A glutamate in a helix near the end of the target chain stands out at this site, a negative charge beside a patch of valines, isoleucines and leucine. The target is a dinitrogenase iron-molybdenum cofactor biosynthesis domain-containing protein from Bacteroidota, and the binder is a nanobody, numbered sequentially along its chain.

Target sequence: MTKVAIPIEKDCLSTHFGLCSHYVVFTIEKSKVVEKVKVKPDFTAIEEFPQWLIGMGVTDVVTYKINPVLIPEFIKSKINVFVGTNQIAPDLLVADYINGKLKSNEEILNS

Starting nanobody: QVQLVESGGGLVQPGRSLRLSCAASGYDQFFSRMAWYRQAPGKQRELVASIIFRRYEYYADSVKGRFTISRDNGKNTVYLQMNSLKPEDTAVYYCNVNYRDYWGQGTQVTVSS

Here is the predicted structure of the unmutated complex.
Amino acid sequence: MTKVAIPIEKDCLSTHFGLCSHYVVFTIEKSKVVEKVKVKPDFTAIEEFPQWLIGMGVTDVVTYKINPVLIPEFIKSKINVFVGTNQIAPDLLVADYINGKLKSNEEILNS
Amino acid sequence: QVQLVESGGGLVQPGRSLRLSCAASGYDQFFSRMAWYRQAPGKQRELVASIIFRRYEYYADSVKGRFTISRDNGKNTVYLQMNSLKPEDTAVYYCNVNYRDYWGQGTQVTVSS
């Protein structure tokens, strides 16, 4: 079972993980979205994100930018991270994920 | 559907080197994590090395300093350079992407005098 978390601002992928209005979490089984939920953390400290995602069973994060201190923590939690993806609607991003077409641009980590 | 194809194994003497390759074919998707595992007869599959993007490398203690993981994102391929091979490294080596439960046939590495 795969759970993909996407930070959302103005109905599209947010520019920054952690600085967004909310998150959408897609549950995927057998290449189909079986659940889509909107969630918002009740905390502000960046250090709480790994445990929050683990608690929801998130396996993947799709974002544009992300504070690089989170990447080692996500790695330790076995959460895959995609960065620098297109800033489009989350339904389109998850479709690319399911169809094996979702790209990352790791150069975004240098900016 | 991703297909993982491992290659580069063989029979070598202790102290020699091998370079393993694994191509993730059938997909044009970036995999944030690529990894090598190995399984010796009668043992559980164990993580040998992993690489996330081209930046975050992990190595099992038993291979640190001898093995190097790398990747070519343009070819969707992960490599394992294995130097100073020991009989204890004898195993079938498998690659893995994004913690998914997909496994290829593996490639046999045998280190013996």

That glutamate is Glu106, and the nanobody's CDR2 loop meets it and the neighboring hydrophobic patch. CDR1 runs along the target's loop from Gly100 to Ser104, while CDR3 lies near target Lys78 and Asn80. Every structure and outcome here is computed, and none is measured. Each design is compared with the reference, the best design so far, which at first is the starting nanobody.

## Design 1: position 53

Phe53Val, in CDR2, is predicted to destabilize the complex. In the reference, the phenyl ring rests against target Val81, Val83, Glu106 and Leu109. The mutant cannot be placed on the target with confidence, so its contacts are unknown. Valine is also hydrophobic, but probably too short to span this surface.

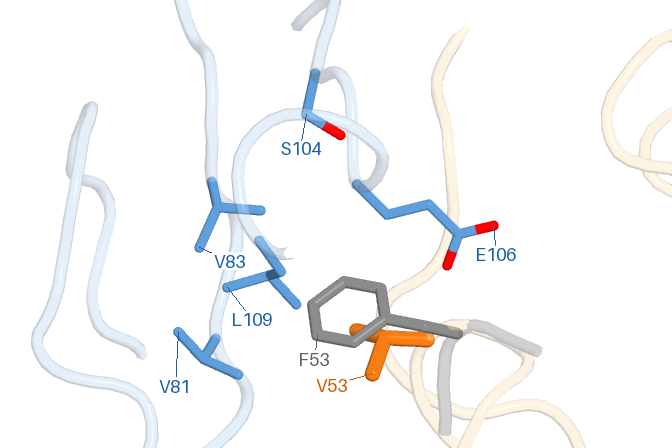
Phe53Val near target Val81, Val83, Glu106 and Leu109, with the old side chain in gray, the new one in orange and target residues in blue. Throughout, dashed lines are the polar contacts of just the one model drawn; the text goes by what most predictions agree on, which may be fewer bonds.

## Design 2: positions 27 and 52

With Tyr27Gly + Ile52Thr, predicted affinity falls sharply. Tyr27 in CDR1 lies against target Gly100, and Ile52 in CDR2 against target Ile75. The mutant has no reliable pose. Glycine may loosen CDR1, and threonine brings a hydroxyl to a hydrophobic contact, but their effects cannot be separated.

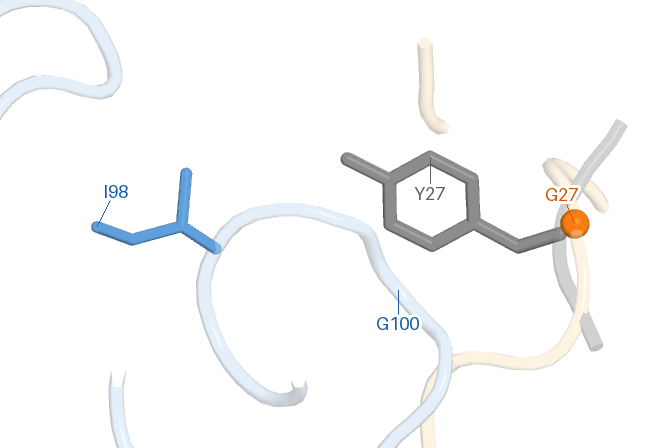
Tyr27Gly beside target Ile98 and Gly100.

## Design 3: positions 29 and 55

Gln29Ile + Arg55Tyr is predicted to destabilize the complex severely. Gln29 in CDR1 hydrogen-bonds to the backbone of target Gly100 and Leu102. Arg55 in CDR2 leans on target Leu109 and hydrogen-bonds to Asn110. No dependable binding mode emerges for the mutant. Isoleucine has no polar side-chain group and tyrosine lacks arginine's charge and flexibility, so either could be responsible.

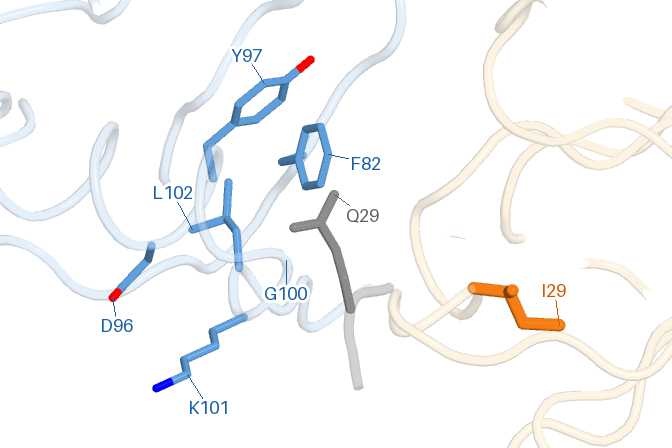
Gln29Ile, laid onto the earlier design's pose, among target Phe82, Tyr97, Gly100 and Leu102.

## Design 4: position 56

Tyr56Phe leaves predicted affinity about level. This CDR2 ring shifts from target Ile71 and Ile75 to Ile71 and Pro72. Elsewhere, binder Gln29 stops packing on target Leu102, and binder Arg55 loses its hydrogen bond to target Asn110. Either ring seems to suit this nonpolar helix face, with the hydroxyl adding little. The reference keeps its tyrosine.

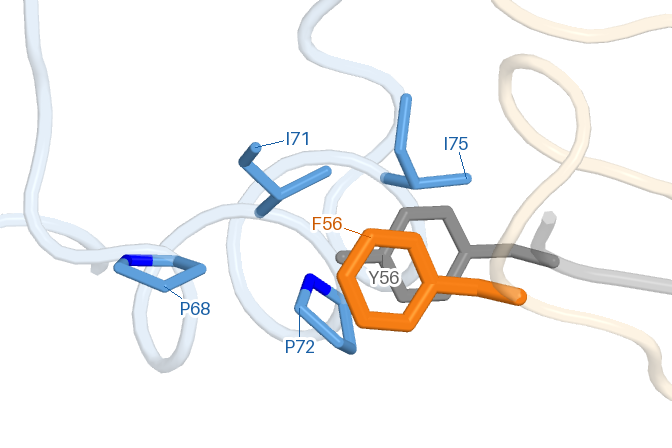
Tyr56Phe against target Ile71, Pro72 and Ile75.

## Design 5: position 100

Predicted affinity falls with Arg100Asp, in CDR3. The arginine hydrogen-bonds to target Tyr97, while the aspartate variant has no trustworthy pose. A long, positive side chain becomes a short, negative one, which may fail to reach the tyrosine and may be repelled by nearby target Asp60.

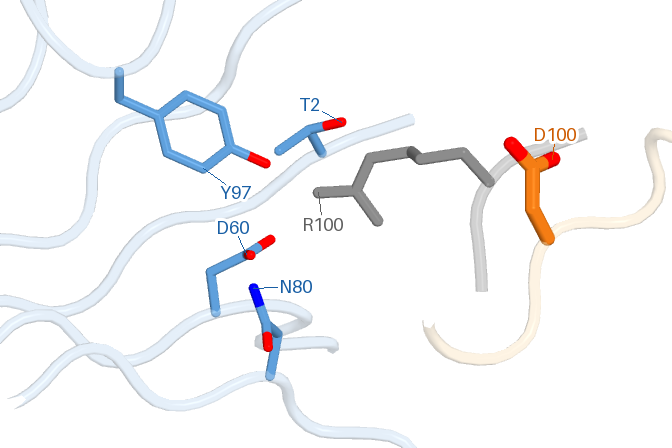
Arg100Asp near target Asp60, Asn80 and Tyr97.

## Design 6: positions 54 and 100

Arg54Trp + Arg100Gly brings a steep fall in predicted affinity. In the reference, Arg54 in CDR2 meets target Glu106 with a salt bridge and a backbone hydrogen bond, and binder Arg100 bonds to target Tyr97. The mutant's placement is too uncertain to read. A rigid indole may crowd the glutamate, and glycine has no side chain to offer the tyrosine, but neither mutation is tested alone.

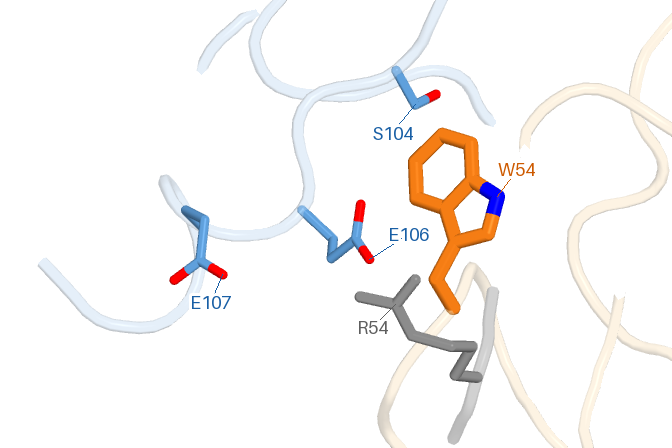
Arg54Trp beside target Ser104, Glu106 and Glu107.

## Design 7: positions 56 and 98

Tyr56Phe + Asn98Asp is predicted to destabilize the complex. Phe56 again sits on target Ile71 and Pro72, and binder Gln29 and Arg55 lose the same contacts as in design 4. In CDR3, Asp98 still touches target Asn80 but lacks the backbone hydrogen bond that Asn98 makes.

Because Tyr56Phe alone is about neutral, the aspartate is the likely cause. Although it has nearly the shape of asparagine, its charge may sit poorly here. The starting nanobody remains the reference.

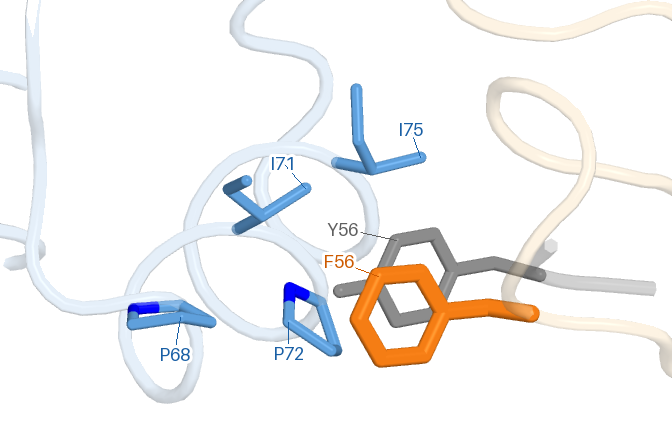
Tyr56Phe, one of this design's mutations, near target Ile71, Pro72 and Ile75.

## Design 8: position 54

Arg54Thr makes little difference to predicted affinity. The salt bridge to target Glu106 disappears, but threonine keeps the backbone hydrogen bond, adds one from its hydroxyl and nestles against the glutamate. Binder Tyr56 also gains contact with target Pro72. A small polar residue can apparently stand in for the charge, perhaps because exposed salt bridges compete with water. The mutation is not carried forward.

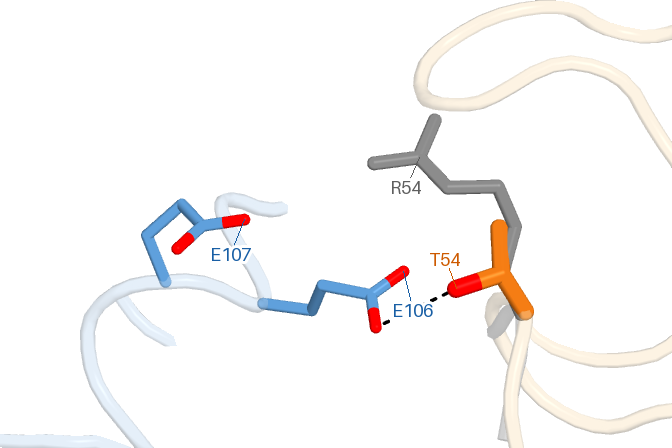
Arg54Thr next to target Glu106 and Glu107.

## Design 9: positions 29 and 32

Predicted affinity rises with Gln29Asn + Ser32Ile, both in CDR1. Ser32 donates a hydrogen bond to the backbone of target Val81, whereas Ile32 packs against Val81 and Phe82. Asn29 holds no consistent contact, giving up glutamine's links to target Gly100 and Leu102. Binder Asp28 also loses its salt bridge to target Lys103, and binder Phe30 its backbone hydrogen bond to target Leu102.

Covering hydrophobic surface with isoleucine might outweigh these losses, though the credit belongs to the pair. This design becomes the reference.

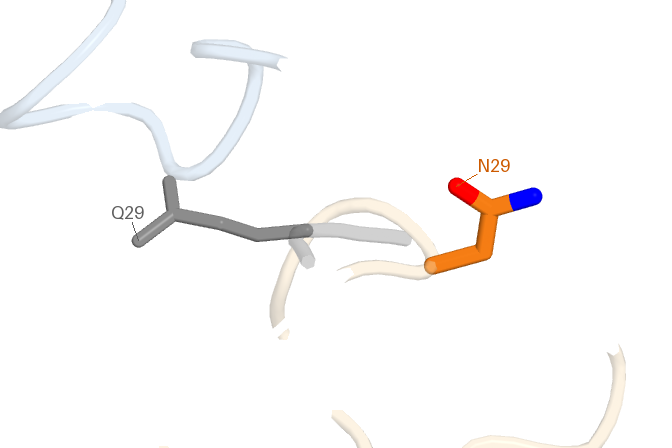
Gln29Asn, with the old binder laid onto the new pose and no target residue near enough to draw.

## Design 10: position 30

Phe30Ser is predicted to stabilize the complex. In the current reference, the phenylalanine only rests on target Ser104. Serine touches target Phe82, Lys103 and Ser104, restores the backbone pairing with Leu102 and hydrogen-bonds to the backbone of Ser104. Binder Asn29 now packs against target Phe82 and Tyr97, and bonds to the Tyr97 backbone.

Removing the ring probably lets CDR1 settle closer to the target's loop, so a smaller side chain can improve its neighbor's fit as well as its own. Ser30 joins the reference.

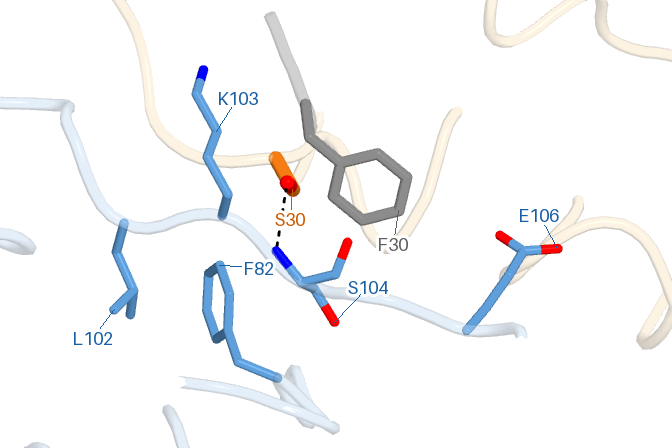
Phe30Ser among target Phe82, Leu102, Lys103 and Ser104.

## Design 11: positions 29 and 98

For Asn29His + Asn98Ile, predicted affinity falls a long way. Binder Asn29 is by now tucked among target Phe82, Tyr97, Gly100 and Leu102, with hydrogen bonds to the backbone of Tyr97, Gly100, Lys101 and Leu102. Binder Asn98 holds target Asn80. The mutant finds no convincing pose. Histidine may be too bulky for the niche, and branched isoleucine may disturb the CDR3 contact. Either or both could matter.

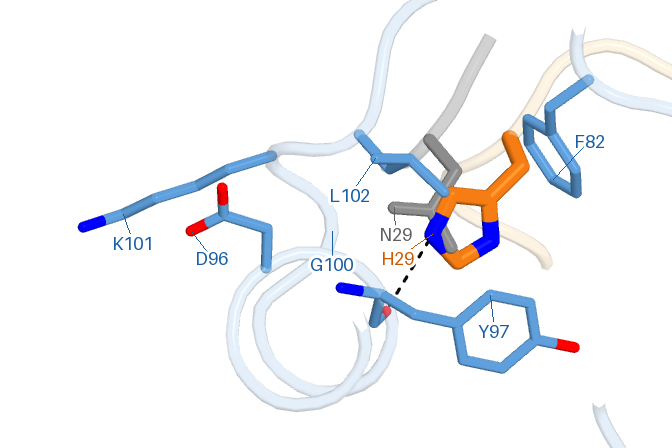
Asn29His surrounded by target Phe82, Tyr97, Gly100, Lys101 and Leu102.

## Design 12: position 54

Arg54Ser raises predicted affinity. In this reference, Arg54 has only its backbone hydrogen bond to target Glu106, with no salt bridge, and serine merely grazes that residue. Elsewhere, binder Asp28 gains a backbone pairing with target Gly100, and binder Arg55 packs on target Leu109.

Serine's own contacts do not explain the gain. Shedding a long, unpaired side chain may help its neighbors settle. Ser54 is carried forward.

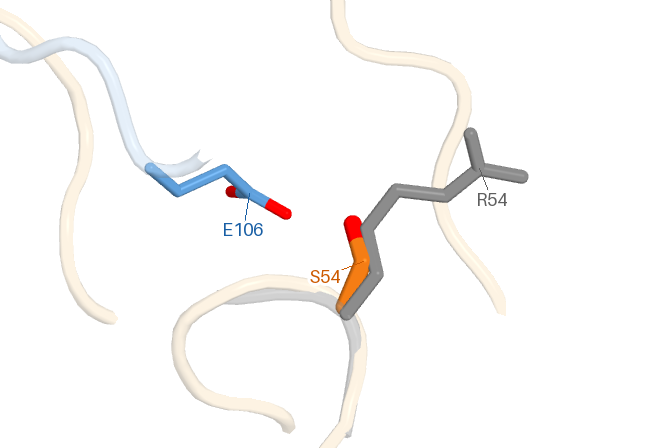
Arg54Ser beside target Glu106.

## Design 13: positions 28 and 99

Asp28Gly + Tyr99Ser lowers predicted affinity. Gly28 in CDR1 keeps a backbone hydrogen bond to target Lys103 but loses the pairing with Gly100. In CDR3, Tyr99 lies against target Lys78, which serine hardly reaches. Binder Tyr56 also loses contact with target Ile75. A more flexible CDR1 and the missing ring are both plausible causes, and the reference stands.

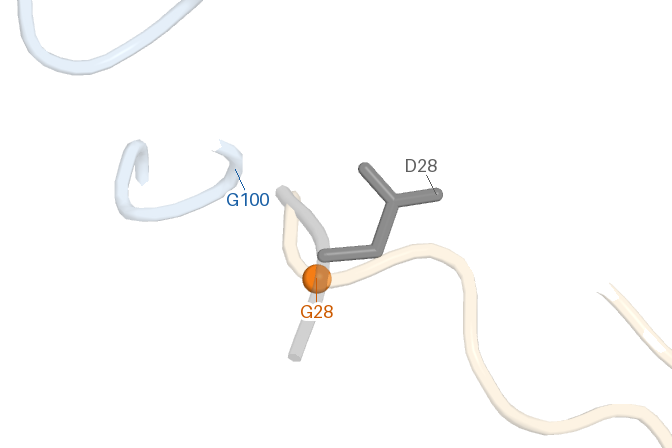
Asp28Gly near target Gly100.

## Design 14: positions 27 and 33

Tyr27Lys + Arg33Gln, both in CDR1, is predicted to stabilize the complex. Tyr27 only brushes target Gly100 in this reference, whereas Lys27 packs against target Lys101, bringing like charges close. Position 33 makes only glancing contact with target Asn80, before and after. Binder Ser54 gains a backbone hydrogen bond to target Glu106, while binder Asp28 loses its pairing with target Gly100.

These contacts offer no clear explanation, and they are no reason to pair lysines deliberately. Both mutations enter the reference.

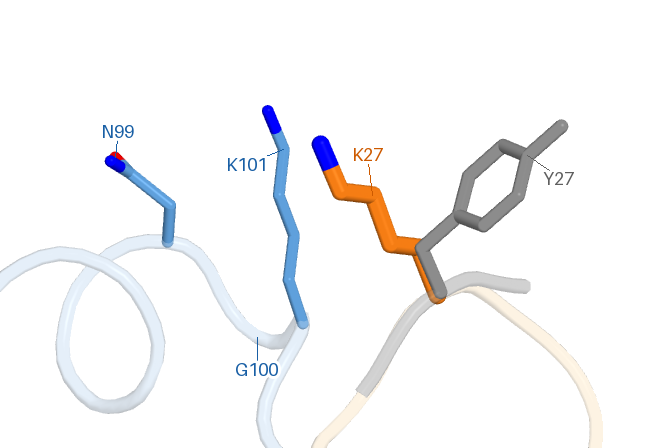
Tyr27Lys near target Asn99, Gly100 and Lys101.

## Design 15: positions 29 and 30

Asn29Ile + Ser30Leu is predicted to destabilize the complex greatly. Ile29 loses asparagine's hydrogen bonds and scarcely touches target Gly100. Leu30 packs on target Phe82, Lys103 and Ser104, but without serine's bonds to the Leu102 and Ser104 backbone. Binder Asp28, Ile32 and Phe53 lose contacts with target Lys103, Val81 and Ile71, respectively.

Binder Arg100 gains a salt bridge to target Asp60 and a hydrogen bond to Tyr97, evidently too little to compensate. Together, the two hydrophobic side chains seem to undo CDR1's fit against the target backbone.

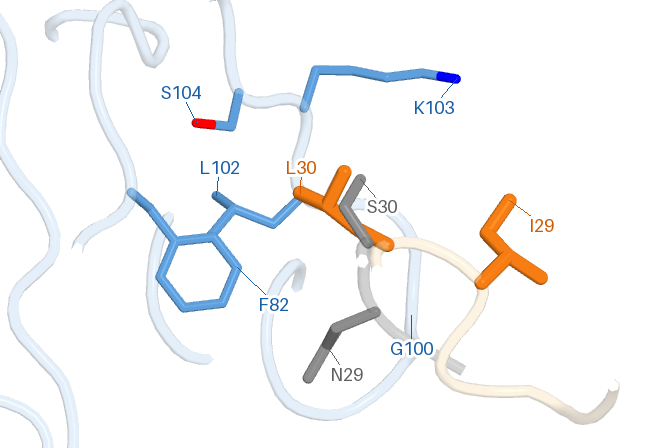
Asn29Ile + Ser30Leu, with the old binder laid onto the new pose, near target Phe82, Gly100, Leu102, Lys103 and Ser104.

## Design 16: position 53

With Phe53Tyr, predicted affinity is essentially unchanged. The ring still covers target Val83, Glu106 and Leu109, and trades Ile71 for Ser104. Its hydroxyl bonds to the backbone of target Val81 and Val83, and binder Ser30 gains contact with target Phe82. The new hydrogen bonds may only repay the cost of taking the hydroxyl out of water. The reference keeps Phe53.

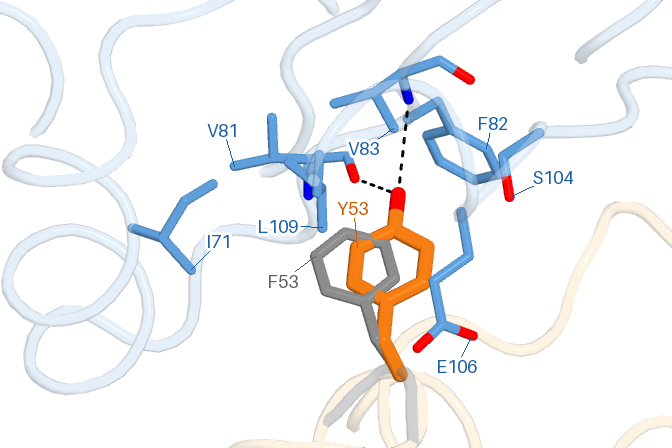
Phe53Tyr among target Ile71, Val81, Val83, Ser104, Glu106 and Leu109.

## What this target favors

Design 14 is the best overall, carrying Tyr27Lys + Gln29Asn + Phe30Ser + Ser32Ile + Arg33Gln + Arg54Ser. Its predicted affinity is far above that of the starting nanobody, and its interface is modelled with confidence.

Final nanobody: QVQLVESGGGLVQPGRSLRLSCAASGKDNSFIQMAWYRQAPGKQRELVASIIFSRYEYYADSVKGRFTISRDNGKNTVYLQMNSLKPEDTAVYYCNVNYRDYWGQGTQVTVSS

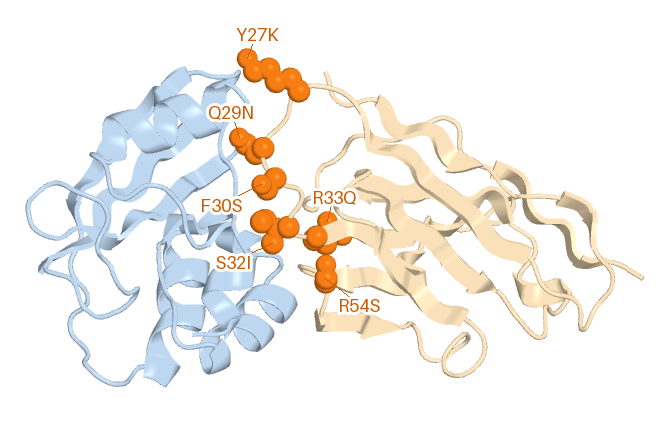
The final complex, with the target in pale blue, the binder in pale orange and side chains that differ from the start as orange spheres.

In CDR1, the predictions favor small polar residues, Asn29 and Ser30, that hydrogen-bond to the target backbone from Tyr97 to Ser104. Beside them, hydrophobic Ile32 covers target Val81 and Phe82.

In CDR2, they favor an aromatic ring at position 53 over target Val83 and Leu109, and accept either ring tested at position 56, near target Ile71. Position 54 does well with a small polar side chain, while Arg55 supplies the final salt bridge to target Glu106. Binder Ile52 and Tyr58 cover target Ile75. In CDR3, the favored design keeps Asn98 and Tyr99 against target Asn80 and Lys78.

The predictions argue against shrinking binder position 53 to valine and against aspartate at binder positions 98 or 100. Paired mutations also suggest, less certainly, avoiding larger or hydrophobic replacements for Asn29 and Ser30, tryptophan at 54, and glycine at 27 or 28.